Biochemist: The target is the flagellar protein FlbD from Actinomycetes: MIIVTRLNDTQFAINPDLIERIHANPDTTLIMVDGANFIVTETMAEVIERIASYRAHVIALAYDTQGEEIPRGPRKL

The starting nanobody, numbered sequentially, is: DVQLVESGGGLVQPGGSLRLSCAASGFIDSITFMGWFRQAPGKEREFIGAILRLSGSTFYAVSVKGRFTISRDNSKNTLYLQMNSLRPEDTAVYYCAAEVIDLDTLTFYTYWGQGTLVTVSS

Folding the sequences together gives this model.
């Protein structure tokens, strides 16, 4: 989950795995796989970095707690 | 595609220091984070630390926190790992990794270097 902010300054959590597309025109719009759209105050670069941070921490946890091999799927998802 | 080349490995005595480098090339503008991993003989690959591209924020595995520091030189597209207070258990092949985003498909890819060997031994 990542936290993002609506234009009215209210926050909500979103599952980044369910984001299909991100548009920046002029506000950042998150287009979900189910067709829902959310307009957020964060820039596209900020949203991408939050997704990247989430993914990096998940990977770090997987290698710290279980010592498992890297799954073959992440090379070209 | 992104290519990663590690260098700087070698033999070092316990308590010593070593700095590893990872040169990134290719389509590097889409890198979202870079990190270091290691694999000791007979063990699973282990996370060491990562740096986020936009903010430069870093985080580390507990086993190396306080001893290892990640930094970068954006003008050379190079990631560094400064290793201090080295111990025999730090002996491993050290790998650089980068995560890349394809913005058109919102798809993430992980690229790995070939590794550089660090041996900590008297």
């Amino acid at each position: 989950m990542i936290i993002v902010t609506r234009l009215n300054d209210t926050q909500f959590a979103i599952n980044p795995d369910l984001i299909e597309r991100i548009h920046a025109n002029p506000d950042t719009t998150l287009i979900m796989v189910d067709g829902a759209n959310f307009i957020v105050t964060e820039t596209m670069a900020e949203v991408i970095e939050r997704i990247a941070s989430y993914r990096a921490h998940v990977i770090a946890l997987a290698y710290d707690t279980q010592g498992e091999e890297i799954p073959r799927g992440p090379r070209k998802l | 595609d992104v290519q990663l080349v590690e260098s700087g490995g070698g033999l070092v005595q316990p308590g010593g220091s070593l700095r590893l480098s990872c040169a990134a090339s290719g389509f590097i503008d889409s890198i979202t984070f870079m990190g270091w991993f290691r694999q000791a003989p007979g063990k699973e690959r282990e996370f060491i630390g990562a740096i986020l591209r936009l903010s430069g924020s870093t985080f580390y595995a507990v086993s190396v926190k306080g001893r290892f520091t990640i930094s970068r030189d954006n003008s050379k597209n190079t990631l560094y790992l400064q290793m201090n207070s080295l111990r025999p258990e730090d002996t491993a092949v050290y790998y650089c990794a980068a995560e890349v985003i394809d913005l058109d498909t919102l798809t993430f890819y992980t690229y790995w270097g070939q590794g550089t060997l660090v041996t900590v031994s008297s």

Structural biologist: Every structure and binding effect here is a computed prediction, with nothing measured.

Biochemist: How does the nanobody fare with Leu52Val in CDR2, plus Phe108Leu and Tyr109Asn in CDR3?

Structural biologist: It ranks far below the start, our reference. Originally, Leu52 rests against the target's Glu49 and Ser53, and Phe108 against its Ile51 and Arg55, while Tyr109 has no consistent partner. Smaller side chains may cover that helix poorly, but this design cannot be placed reliably on the target.

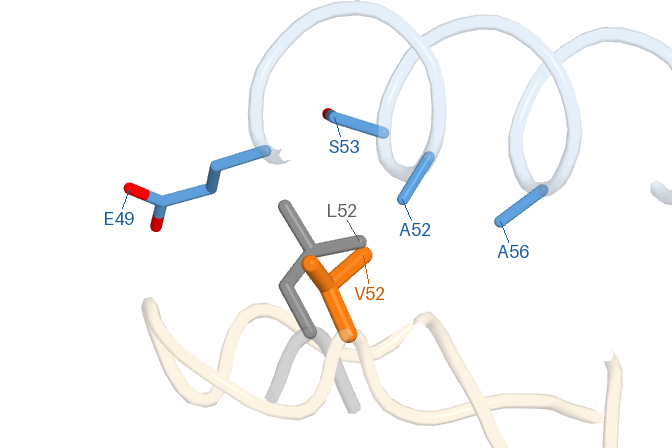
Leu52Val, with the old side chain gray, the new one orange, and target Glu49, Ala52, Ser53 and Ala56 blue. The close-ups each come from a single predicted structure, whose polar contacts are dashed; the discussion ignores those that don't recur across predictions.

Biochemist: What about Leu52Phe with Leu106Asn in CDR3?

Structural biologist: The pair is predicted to be strongly deleterious. In the reference, Leu106 meets target Ile19 and Ile22, hydrophobic partners that a polar amide would probably suit less well. With no trustworthy pose, neither change can be singled out.

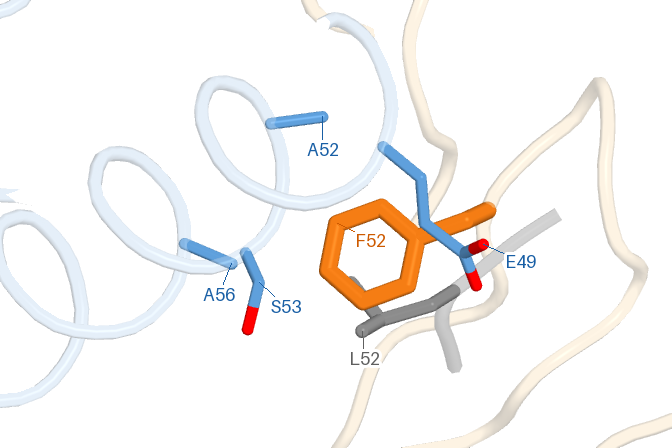
Leu52Phe beside target Glu49 and Ser53.

Biochemist: And Thr32Leu in CDR1 with Glu99Val in CDR3?

Structural biologist: That ranks much lower. Thr32 only grazes target Ile48 and Ala52, but Glu99 forms a salt bridge with target Arg55. Valine cannot supply that charge, a plausible cost, although the new geometry is uncertain.

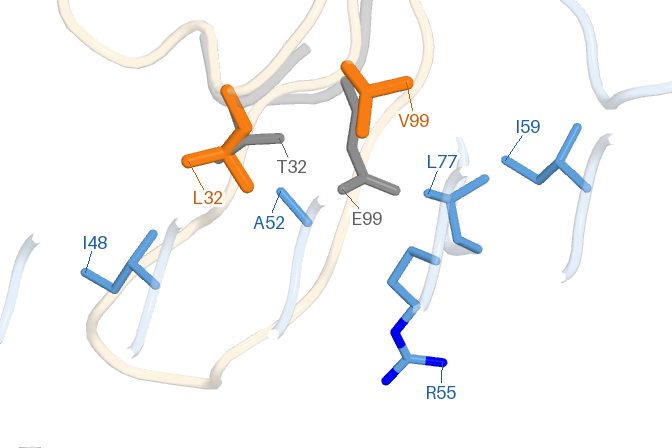
Glu99Val and Thr32Leu with target Ile48, Ala52 and Arg55.

Biochemist: What happens with Thr32Ser, Leu52Phe and Tyr109Trp?

Structural biologist: The ranking drops steeply, and no dependable pose emerges. Both designs containing Leu52Phe fare badly, so the ring may crowd target Glu49 and Ser53, but each carries other changes too.

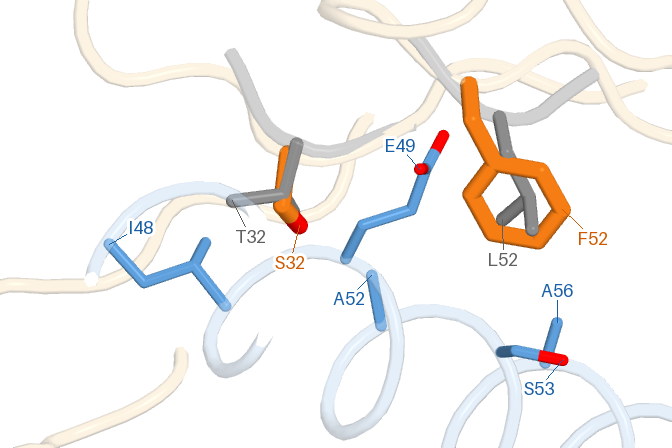
Leu52Phe and Thr32Ser near target Ile48, Glu49 and Ser53.

Biochemist: How about Ser55Arg and Phe59Leu, both in CDR2?

Structural biologist: This design ranks lower. Ser55 normally hydrogen-bonds to target Glu49, and Phe59 lies against target Ala56 and His57. Arginine might pair with glutamate, but it is much longer than serine, and leucine offers less surface than phenylalanine. Their own contacts are unresolved.

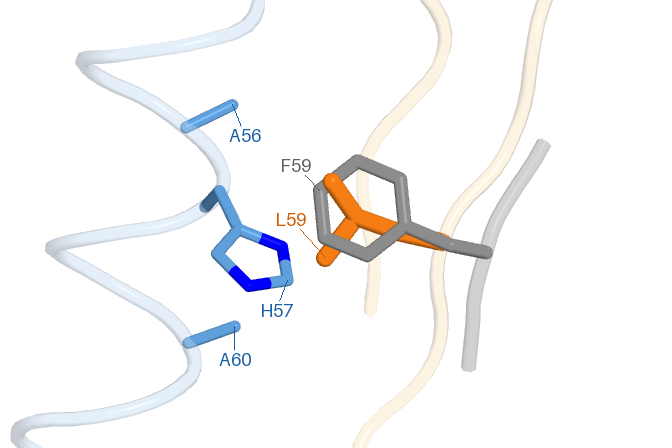
Phe59Leu with target Ala56, His57 and Ala60.

Biochemist: What do Phe33Trp in CDR1, and Val100Thr and Leu103Ile in CDR3, do?

Structural biologist: They are predicted to be beneficial, and this becomes the reference. Trp33 keeps phenylalanine's contacts with target Ala52 and Ala56 and also reaches Ile59. Ile103 retains target Ile48 and adds Met44. Position 100 has no stable contact either way. Broader hydrophobic coverage probably helps, though the credit cannot be divided.

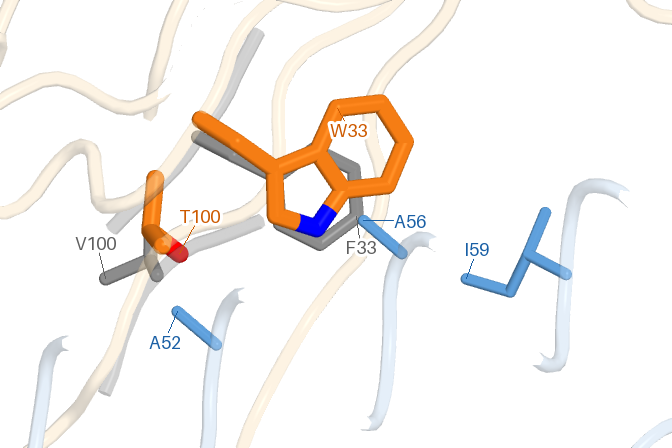
Phe33Trp and Val100Thr with target Ala52, Ala56 and Ile59.

Biochemist: From there, what about Trp33Phe, Leu106Ile and Tyr109Pro?

Structural biologist: Together they rank far lower, without a reliable pose. Phenylalanine may give up tryptophan's reach to target Ile59, and proline could distort CDR3 by constraining its backbone. Isoleucine's own effect is obscured.

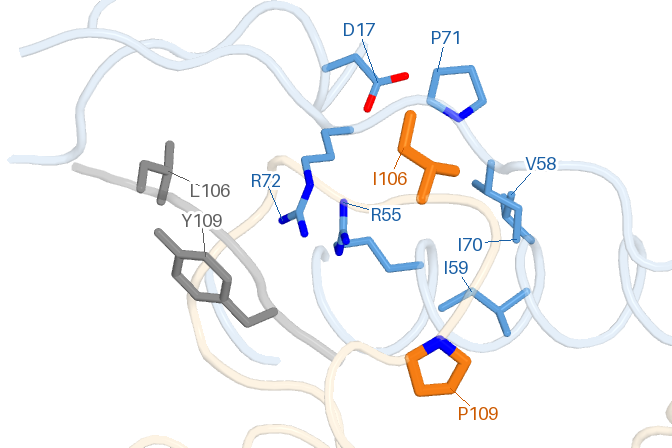
Leu106Ile and Tyr109Pro, overlaid on the earlier pose, with target Arg55, Val58 and Ile59.

Biochemist: And Phe59Tyr with Asp104Met and Thr105Gln in CDR3?

Structural biologist: The prediction is strongly deleterious. In the reference, Asp104 has no regular partner and Thr105 just brushes target Glu20, while tyrosine would add only a hydroxyl to the ring facing target Ala56 and His57. These contacts don't explain the loss, and the new ones are uncertain.

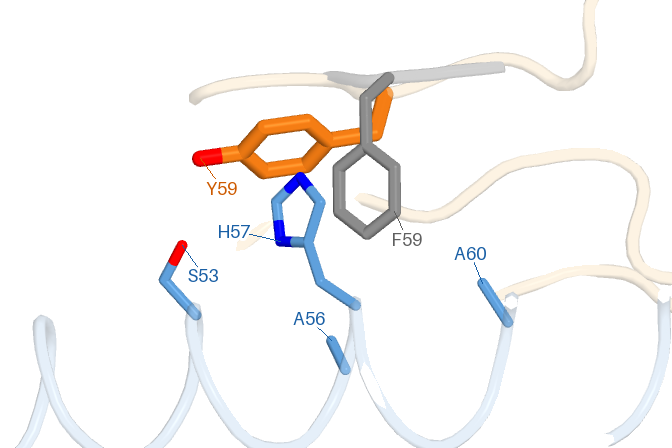
Phe59Tyr, superimposed on the earlier pose, with target Ala56, His57 and Ala60.

Biochemist: Where do Leu52Gln and Leu106Tyr land?

Structural biologist: Far below the reference, with no convincing placement. Both changes replace leucines that sit against the target. Glutamine adds polarity, and tyrosine may be too bulky beside target Ile19 and Ile22.

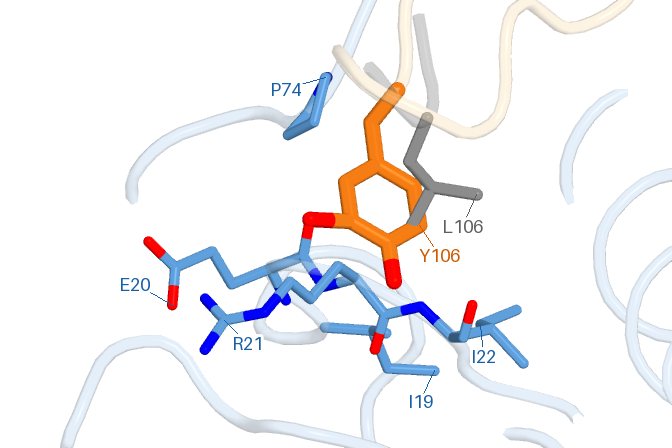
Leu106Tyr beside target Ile19 through Ile22.

Biochemist: What of Phe59Glu, Leu106Trp and, also in CDR3, Thr110Tyr?

Structural biologist: That design ranks much lower. Glutamate puts a charge where a ring covers target Ala56 and His57, and tryptophan may overfill leucine's space. Thr110 has no persistent contact to lose. Without a credible pose, these remain inferences.

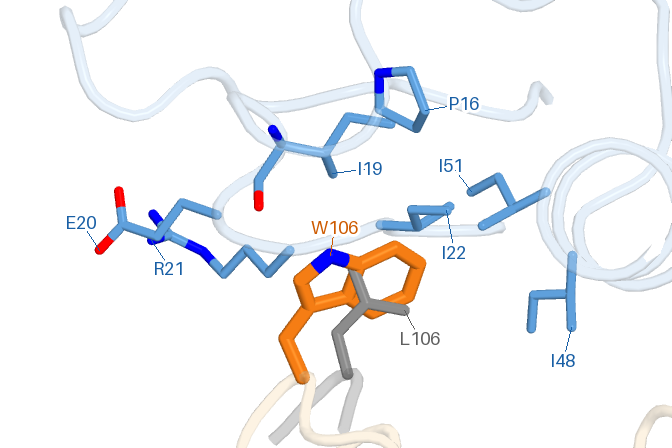
Leu106Trp among target Ile19, Ile22, Ile48 and Ile51.

Biochemist: How do Trp33Phe, Thr105Glu and Tyr109Phe compare?

Structural biologist: They are predicted to be highly deleterious. The arrangement is unresolved, but the smaller ring at 33 may lose target Ile59, and Glu105 could be repelled by target Glu20.

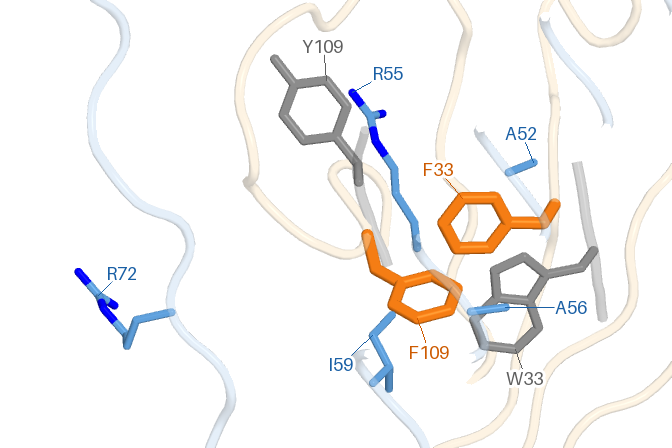
Trp33Phe and Tyr109Phe with target Ala52, Ala56 and Ile59.

Biochemist: And Thr32Leu, Glu99Lys and Phe108Tyr?

Structural biologist: The ranking falls sharply. Lysine replaces the acidic partner of target Arg55 with a like charge, making repulsion a likely contributor. The other changes could disturb packing against target Ala52 and Ile51, though the model is too uncertain to tell.

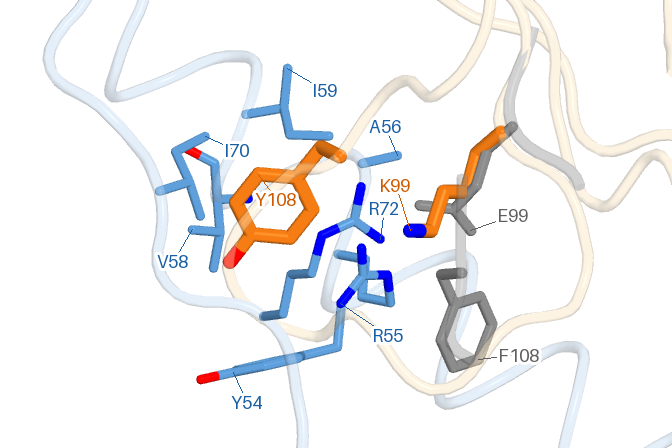
Phe108Tyr and Glu99Lys, laid over the earlier pose, with target Tyr54, Arg55 and Ile59.

Biochemist: What about Thr32Asp, Arg53Lys and Thr107Met, one in each CDR?

Structural biologist: This ranks lower. Asp32 touches target Ala52 as threonine does, Lys53 loses arginine's faint contact with target Glu49, and position 107 remains without a partner. Placing a carboxylate against alanine may cost hydration with little in return.

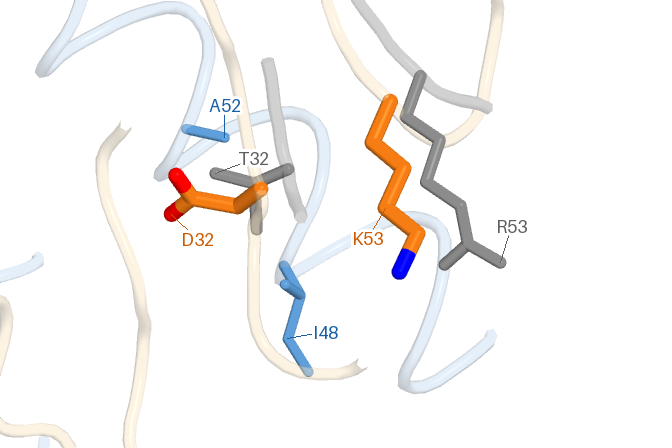
Thr32Asp and Arg53Lys with target Ile48 and Ala52.

Biochemist: What happens with Ser55His, Glu99Asp and Tyr109Thr?

Structural biologist: The design ranks higher, and all three enter the reference. His55 keeps the backbone hydrogen bond to target Glu49, exchanging serine's side-chain bond for packing. Asp99 preserves the salt bridge to target Arg55 without glutamate's packing. Position 109 makes no lasting contact before or after. The contacts alone don't reveal which change helps.

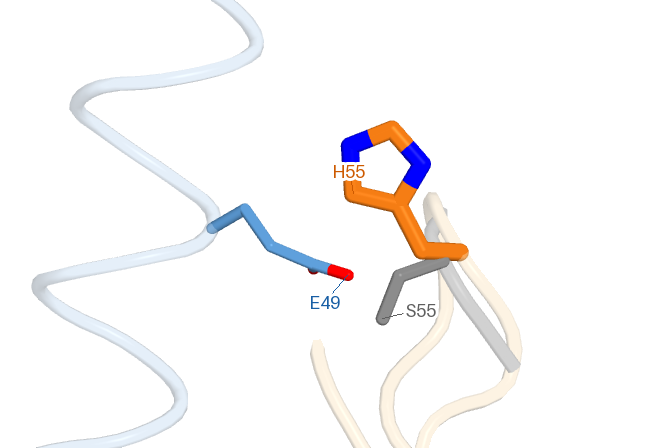
Ser55His beside target Glu49.

Biochemist: How about Leu54Phe in CDR2 with Leu106Gln?

Structural biologist: It ranks far lower. Phe54 still touches target Glu49 but loses leucine's backbone hydrogen bond to it and the contact with target Ala45. Leu106 now spans target Ile19 through Ile22; glutamine keeps only Arg21 and Ile22, hydrogen-bonding to the latter's backbone.

Elsewhere, Trp33 loses target Ala52, while target Glu49 loses Leu52's packing and His55's backbone bond. Binder Phe47 and Phe108 gain target Tyr63 and Ala52, respectively, apparently too little to offset the disturbance around CDR2.

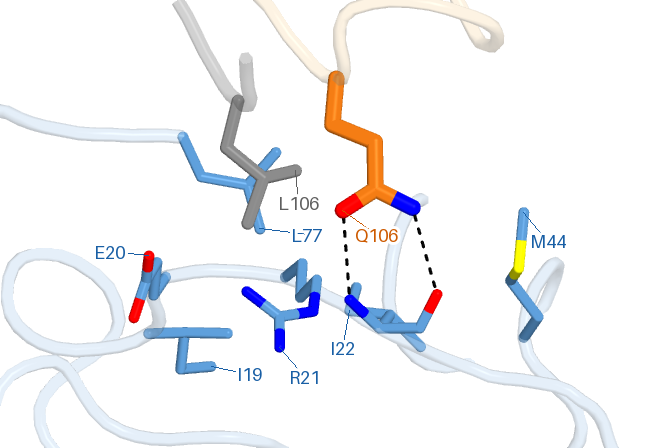
Leu106Gln with target Ile19, Glu20, Arg21 and Ile22.

Biochemist: And Leu106Ile with Thr110Ile?

Structural biologist: The pair is predicted to be beneficial and joins the reference. Ile106 gives up target Ile19 but holds Glu20, Arg21 and Ile22. Where Thr110 merely skims target Arg55 and Ile59, isoleucine settles against Ile59, a hydrophobic match that may explain the gain. So Leu106Ile, earlier part of a poor design, is acceptable in this company.

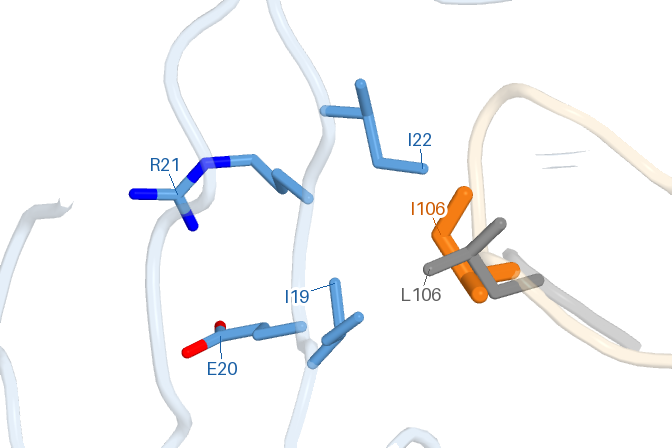
Leu106Ile alongside target Ile19 through Ile22.

Biochemist: What do Leu54Phe and Asp99Asn do?

Structural biologist: They rank much lower, leaving no reliable pose. Asparagine has roughly aspartate's shape but cannot form its salt bridge with target Arg55. Phenylalanine may also unsettle CDR2 near target Ala45 and Glu49, so charge need not be the whole explanation.

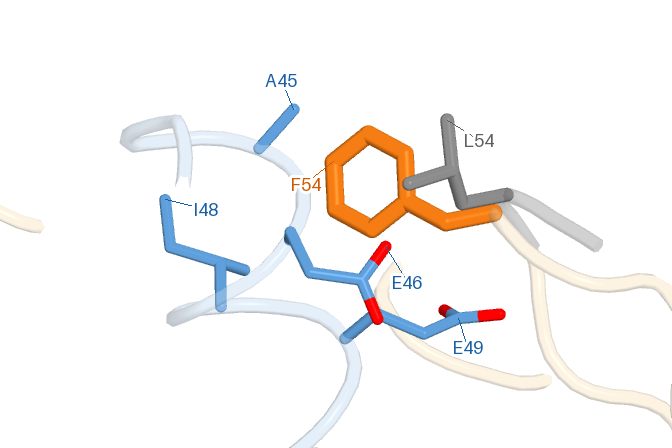
Leu54Phe, overlaid on the earlier pose, with target Ala45 and Glu49.

Biochemist: What about Trp33Phe, His55Ser and Ile106Leu?

Structural biologist: These reversions are predicted to be deleterious. Phe33 trades target Ala52 for Arg55 yet keeps Ala56 and Ile59, so reaching Ile59 doesn't strictly require tryptophan. Ser55 regains its side-chain bond to target Glu49 but loses histidine's packing there and a hydrogen bond histidine now makes to target Glu46. Leu106 recovers target Ile19 at the expense of Glu20 and Arg21. Any of these exchanges could contribute.

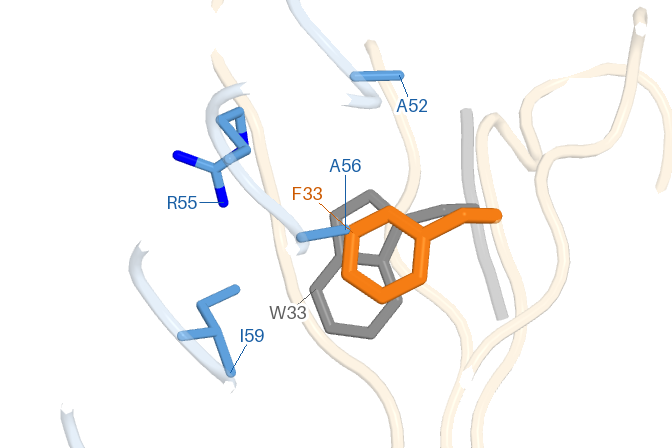
Trp33Phe with target Ala52, Arg55, Ala56 and Ile59.

Biochemist: Which design ranks highest overall?

Structural biologist: The one carrying Phe33Trp, Ser55His, Glu99Asp, Val100Thr, Leu103Ile, Leu106Ile, Tyr109Thr and Thr110Ile. It ranks far above the start, with moderate confidence in its predicted interface.

Its sequence is: DVQLVESGGGLVQPGGSLRLSCAASGFIDSITWMGWFRQAPGKEREFIGAILRLHGSTFYAVSVKGRFTISRDNSKNTLYLQMNSLRPEDTAVYYCAADTIDIDTITFTIYWGQGTLVTVSS

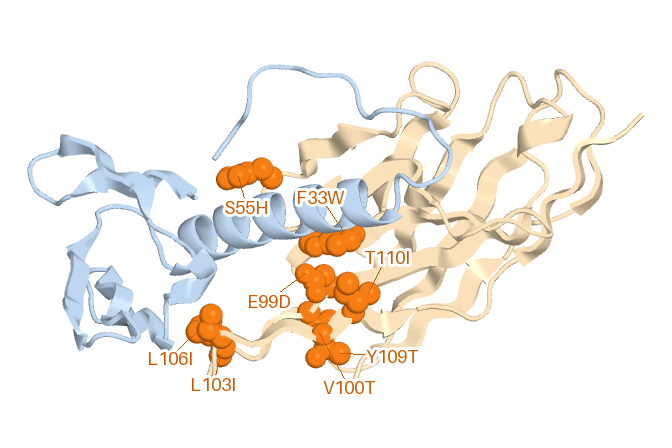
The final complex, with the target pale blue, the binder pale orange and side chains differing from the start as orange spheres.

Biochemist: So what does this target want from a binder?

Structural biologist: The predictions favor broad hydrophobic coverage of its helix. Aromatic Trp33 and Phe59 lie over the target's small alanines, Phe108 meets target Ile51 and Arg55, and isoleucines at 101, 103 and 110 together cover target Met44, Ile48 and Ile59. The nanobody's framework residues Phe37, Arg45, Phe47 and Trp112 gather around target Tyr63.

They also favor an acid at 99 facing target Arg55, leucines at 52 and 54 with histidine at 55 around target Glu49, and a medium-sized aliphatic residue at 106 beside target Ile22. Since the changes all come in combinations, individual preferences are inferred. Still, the predictions argue against removing the negative charge at 99, putting polar or aromatic residues at 106, introducing phenylalanine at 52 or 54, and replacing the phenylalanines at 59 and 108.